# Designing a minibinder for a DUF4202 domain

This site on a DUF4202 domain-containing protein from Pseudomonadota poses a problem of mixed chemistry. Its largely helical surface sets methionines and tyrosines among arginines, so a binder has to cover greasy patches while accommodating the charges beside them. All structures and binding outcomes here are computed by a model, and none has been measured.

Target: MNRQCFDKAKALIDAANCEDPNREISEGKDWPKELLYSRRMSEMLERYAPDADDVMKLAVSAQHIQRWKSPRSDYPMDRKGYHQWRAELNKFHADTVADLLAKAGYENTFIARIMLIPV

Starting 92-residue binder: GEEEKERKEKEKKVREVVEEFIKEIGIDELSLDLEIEIEDFIESLVDAESDGFIAFLVLSFLKRFLRKAKDGENAEEYALKAIKKLTEIVKS

Each mutant is built on, and compared with, the best design so far.

## 1. A79R/L80V

In the binder's helix 4, A79 grazes target M44, and L80 grazes target R47 and Y48. The mutant is predicted to bind about as well as the start, which stays in place. The arginine lies against M44 and the valine against Y48, but the salt bridge from binder E39 to target R79 disappears. Gains and losses may cancel.

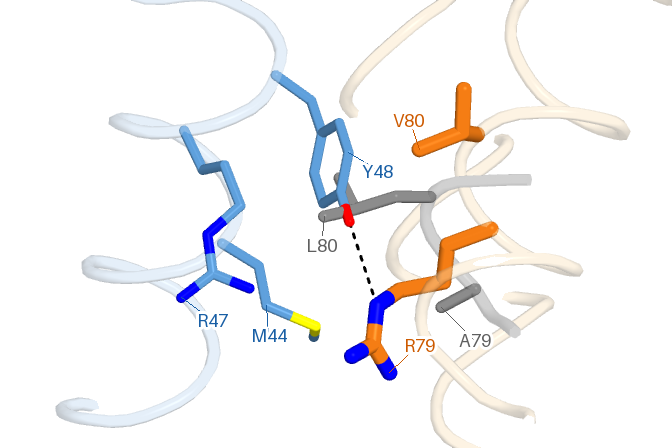
A79R/L80V beside target M44, R47 and Y48, with old side chains gray, new ones orange and target residues blue. Throughout, dashed lines are the polar contacts of just the one model drawn; the text goes by what most predictions agree on, which may be fewer bonds.

## 2. F56L/A79V

Binder F56, in helix 3, nestles among target M56, A59, Q63, I117 and P118, while A79 skims target M44. Predicted binding is essentially unchanged, and neither mutation is kept. Leucine holds only M56 and I117, and valine settles on M44. The pocket seems to tolerate a smaller residue, unless the valine compensates.

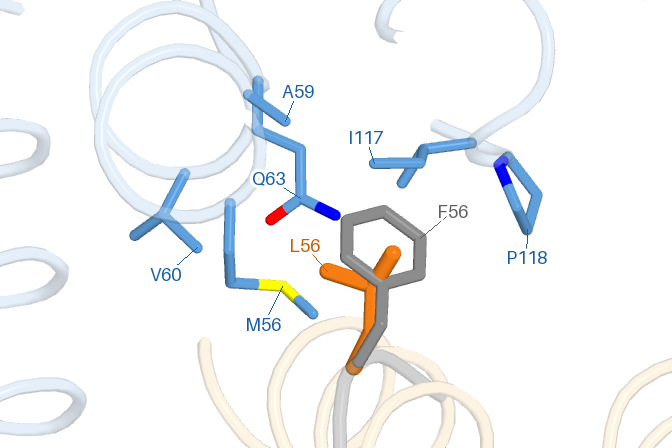
F56L with target M56, A59, Q63, I117 and P118.

## 3. D33Y/E37I

In the binder's helix 2, D33 rests on target Y82 and forms a salt bridge with target R72; E37 only brushes Y82. The mutant comes out far behind in the prediction and is discarded. The model cannot place it reliably on the target. Losing the carboxylate that pairs with R72 is a plausible cause, though both mutations remove negative charge.

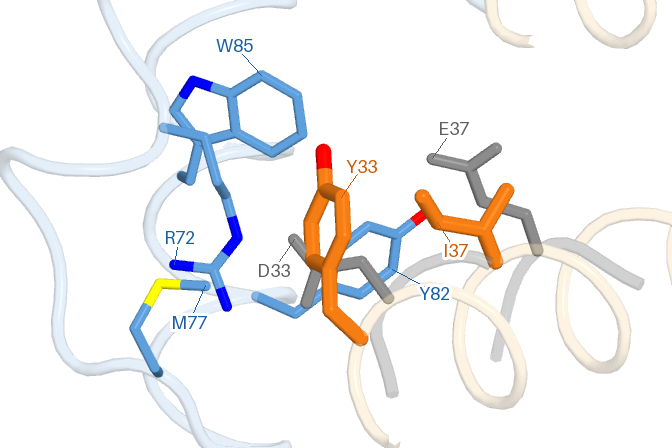
D33Y/E37I near target R72, M77, Y82 and W85.

## 4. L32K/D33Q

Binder L32 lies against target D78 and R79, next to the D33 salt bridge with target R72. This pair is expected to be a much weaker binder and is dropped. No dependable binding arrangement emerges. Glutamine is polar but cannot balance arginine's charge, and the lysine may add repulsion near R79.

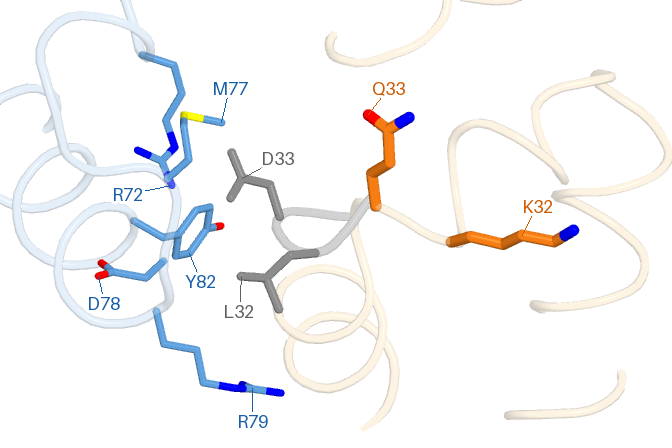
L32K/D33Q, laid onto the earlier design's pose, near target R72, D78, R79 and Y82.

## 5. L80A/I83V

In helix 4, binder L80 skims target R47 and Y48, and I83 leans on Y48. The mutant comes out level in the prediction, so the start remains. Both smaller residues reach Y48, although binder T87 loses its hydrogen bond to that tyrosine. This patch appears to accept small nonpolar groups too.

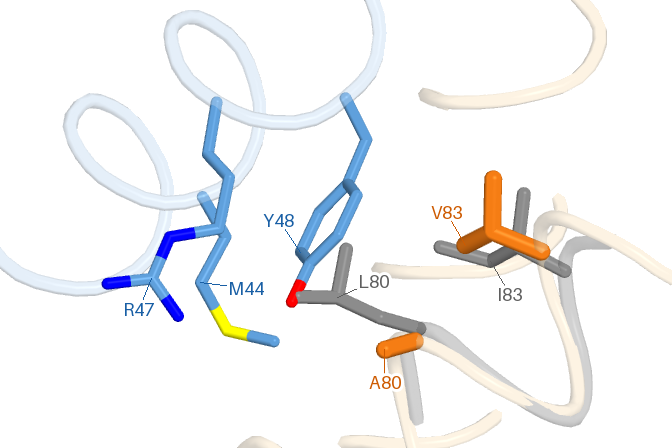
L80A/I83V beside target M44, R47 and Y48.

## 6. D33N/E76R

Binder D33 pairs with target R72, while E76, in helix 4, touches target M44 and pairs with target R47. The result is a far poorer predicted binder and is set aside. Its placement on the target is uncertain. Asparagine keeps aspartate's shape without its charge, and R76 would face another arginine. Every D33 replacement so far has fared badly, which implicates the acid, but each came with a second mutation.

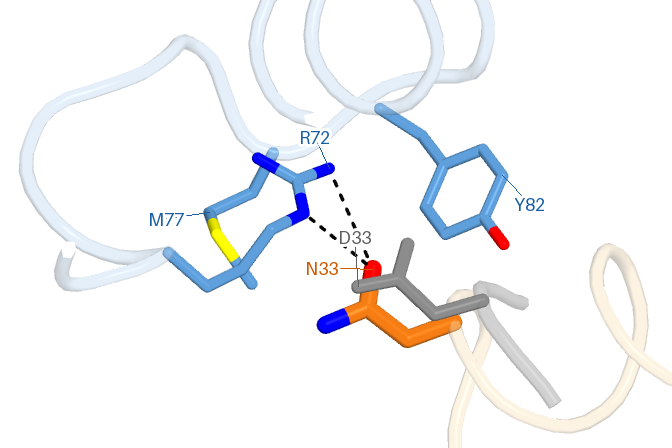
D33N near target R72, M77 and Y82.

## 7. I36G/E76D

Binder I36, in helix 2, covers target R79 and Y82, and E76 reaches target M44 and R47. The mutant is predicted to bind worse and is not kept. Glycine scarcely meets Y82, and aspartate retains M44 but loses the R47 salt bridge. New hydrogen bonds from binder E37 and D40 to Y82 apparently fail to compensate. Lost packing, glycine's weak helix preference or the shorter acid could each contribute.

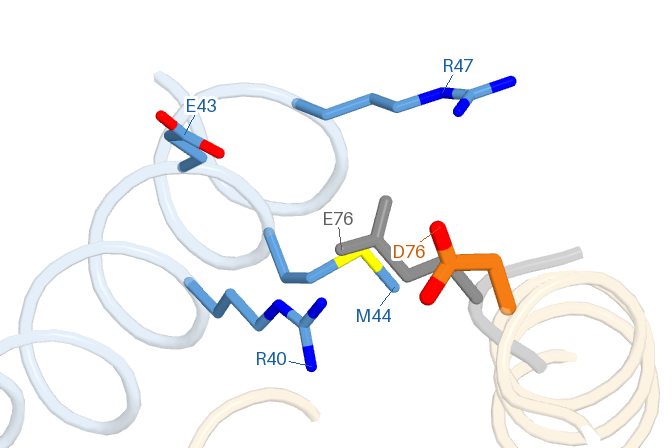
E76D beside target R40, E43, M44 and R47.

## 8. F56Y/K63R

Binder F56 occupies the pocket around target M56 and I117. Further along helix 3, K63 touches target Y37, M41 and Q63, hydrogen bonds to Y37 through backbone, and sits near the like-charged target R67. The mutant is expected to be a stronger binder and becomes the best design so far.

Tyrosine adds contact with target V60 and hydrogen bonds to target Q63 and the P118 backbone, so its hydroxyl may suit the pocket's polar edge. The arginine spreads over target Y37, R40 and M41, despite sharing R40's charge. Either mutation could supply the gain.

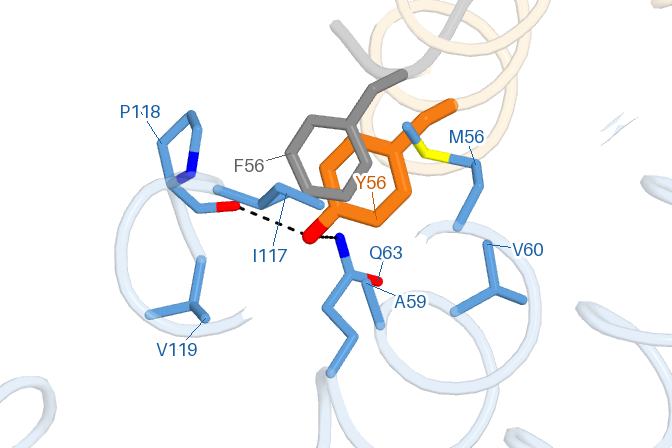
F56Y among target M56, V60, Q63, I117 and P118.

## 9. Y56N/L66E

Binder Y56 fills its pocket and bonds to target Q63 and P118; L66, also in helix 3, just reaches target M44. The prediction shows no clear difference, and the mutations are left behind. Asparagine touches target M56, V60 and I117 without those hydrogen bonds, while glutamate stays at M44's fringe. This cautions against treating tyrosine's ring or hydroxyl as essential.

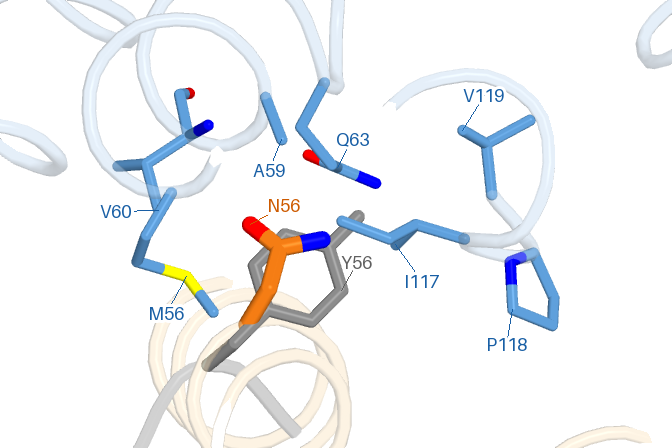
Y56N among target M56, V60, Q63, I117 and P118.

## 10. L62I/R67E

In helix 3, binder L62 has no lasting target contact, and R67 lies on target Y37 near the positive target K33. This mutant comes out far ahead in the prediction, and both mutations are carried forward.

Glutamate keeps the Y37 contact and forms a salt bridge with target R40, although it also approaches the negative target E24. Binder I62 and R63 now both meet target M44. Trading repulsion for attraction probably helps, but fuller coverage of the methionine may matter too.

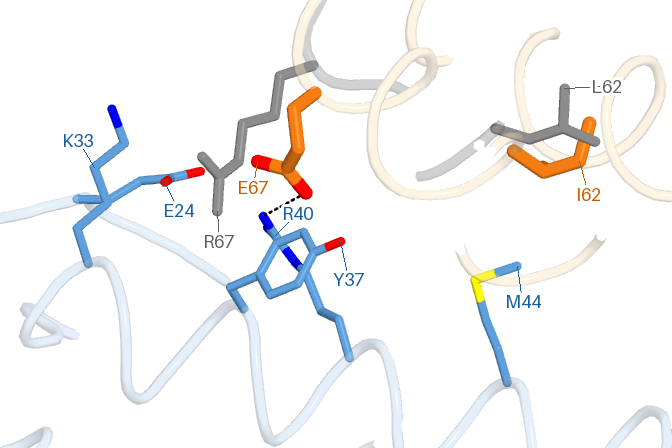
L62I/R67E with target E24, K33, Y37, R40 and M44.

## 11. L59E/S60Q

Midway along helix 3, binder L59 sits on target M44, L45 and Y48, and S60 hydrogen bonds to target Q63. The mutant is predicted to bind much worse and is abandoned. Glutamate bonds to the L45 backbone but leaves Y48, and glutamine touches target M41 and Q63 without serine's hydrogen bond. Binder Y56 also loses its bond to Q63. Burying a charge in a greasy patch is probably costly, and the longer glutamine may disturb its neighbors.

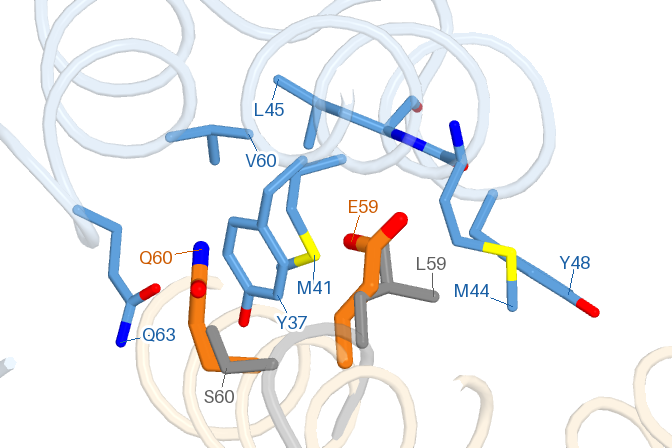
L59E/S60Q among target M41, M44, L45, Y48 and Q63.

## 12. A55I/L80F

Binder A55, in helix 3, lightly touches target A49, and L80 rests on target Y48. The mutant is a better predicted binder and takes over as the best design so far. Isoleucine still only grazes A49, and phenylalanine stays on Y48, so the contacts do not explain the gain. Aromatic packing or a firmer binder core might contribute.

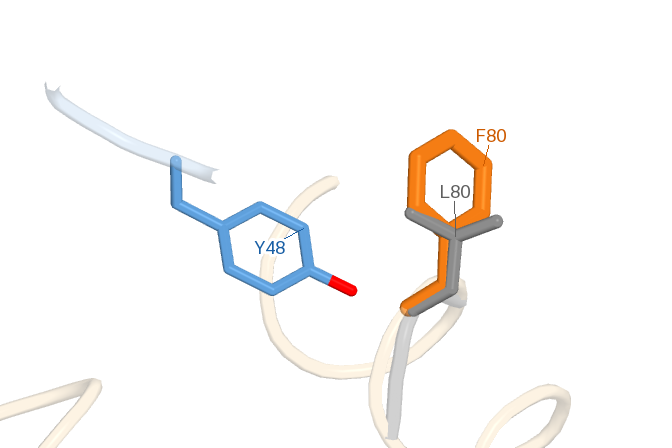
L80F beside target Y48.

## 13. S44A/G52D

Binder S44, in helix 2, makes no consistent target contact, while G52, in helix 3, brushes target M56. Expected binding holds steady, and neither change is adopted. Alanine remains off the interface, and aspartate lies against M56. These positions seem fairly permissive.

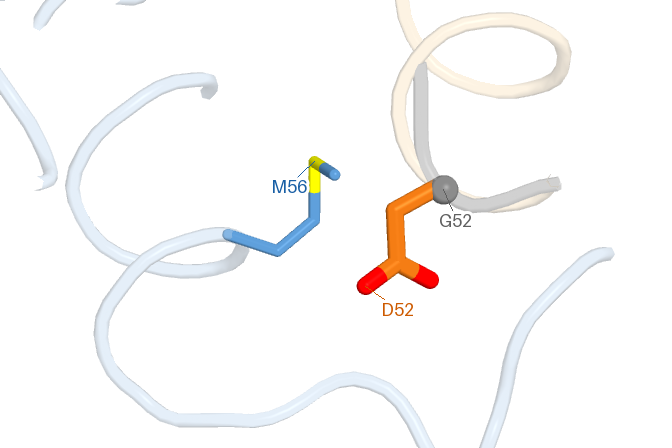
G52D beside target M56.

## 14. S44A/E76Y

Binder S44 is off the interface, and E76 by now only skims target R47. The mutant is expected to be a weaker binder, so it goes no further. Tyrosine lands on target M44, while binder L59 shifts from M44 and Y48 toward target M41, and binder Y56 loses its hydrogen bond to target Q63. Since S44A was tolerated alongside G52D, E76Y is the likelier cause, perhaps by displacing helix 3.

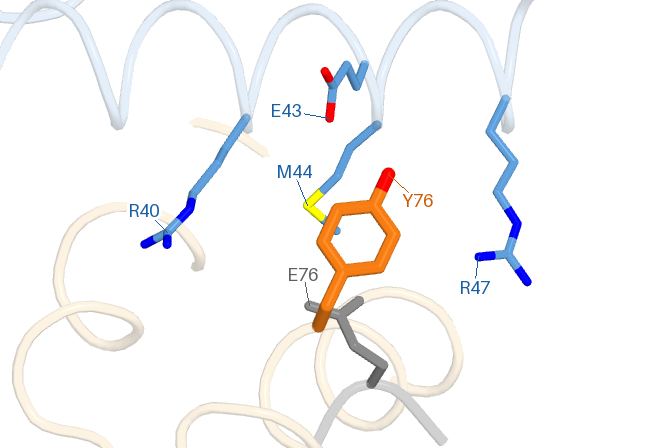
E76Y near target R40, E43, M44 and R47.

## 15. V58T/G72P

Binder V58 lies in helix 3 and G72 in the following loop, neither in regular contact with the target. The prediction puts the mutant about even with the best design so far, which stands. Both replacements stay off the interface. Contacts appear elsewhere, including a hydrogen bond from binder D40 to target H83, without evident benefit.

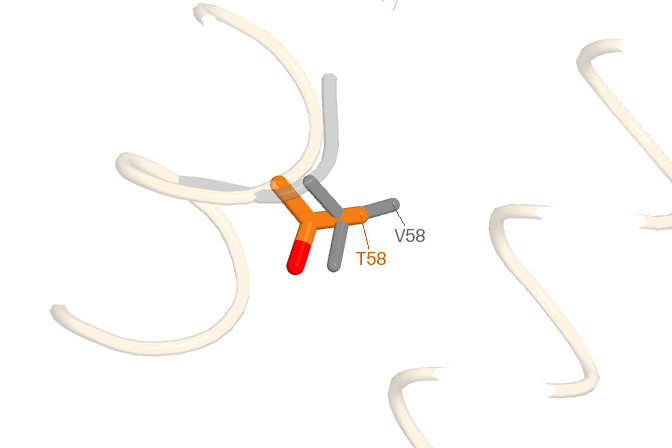
V58T, with no target residue close enough to be drawn.

## 16. L59M/E76Y

Binder L59 covers target M44, L45 and Y48, and E76 grazes target R47. The mutant comes out behind in the prediction and is not retained. Methionine trades Y48 for target M41, tyrosine lies on M44 and R47, and binder Y56 and S60 both lose their hydrogen bonds to target Q63. The recurring disruption at Q63 points toward E76Y, leaving methionine's own effect unresolved.

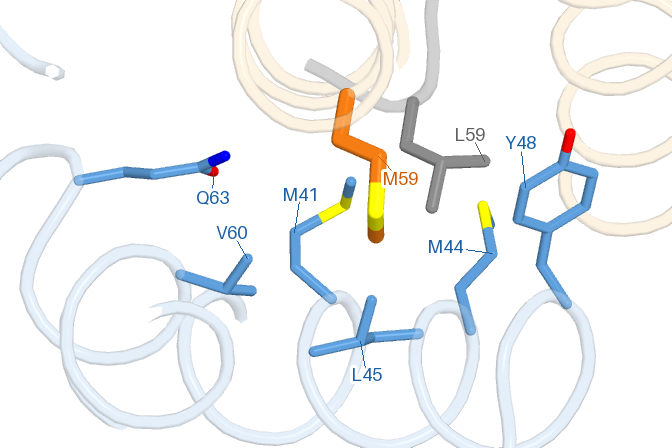
L59M among target M41, M44, L45 and Y48.

## The resulting design

The overall best is mutant 12, carrying A55I/F56Y/L62I/K63R/R67E/L80F. It is predicted to bind far better than the start, with a confidently modelled interface.

Final sequence: GEEEKERKEKEKKVREVVEEFIKEIGIDELSLDLEIEIEDFIESLVDAESDGFIIYLVLSFIRRFLEKAKDGENAEEYAFKAIKKLTEIVKS

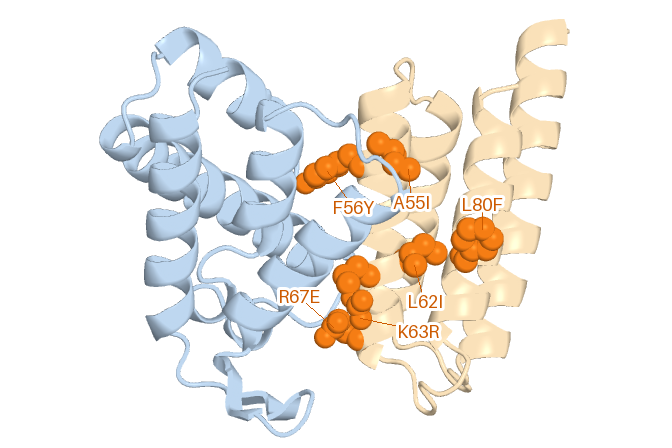
The final complex, with the target pale blue, the binder pale orange and side chains that differ from the start as orange spheres.

## What this target wants

Because the mutations came in pairs, preferences at single positions are inferences. On helix 2, the predictions favor keeping binder D33 against target R72, flanked by nonpolar L32 and I36 over the target's D78, R79 and Y82.

Helix 3 carries most of the interface. The predictions favor nonpolar binder L59 and I62 over target M44, a small hydrogen-bonding S60 at target Q63, R63 across target Y37 and M41, and acidic E67 facing target R40. Tyrosine suits binder position 56, though smaller residues appear tolerated. On helix 4, nonpolar F80 and I83 cover target Y48.

The predictions argue against neutralizing binder D33, burying charge at position 59 or stripping the side chain from position 36. Glutamate is the safest choice at binder position 76, where mutants carrying arginine, aspartate or tyrosine are all expected to bind worse.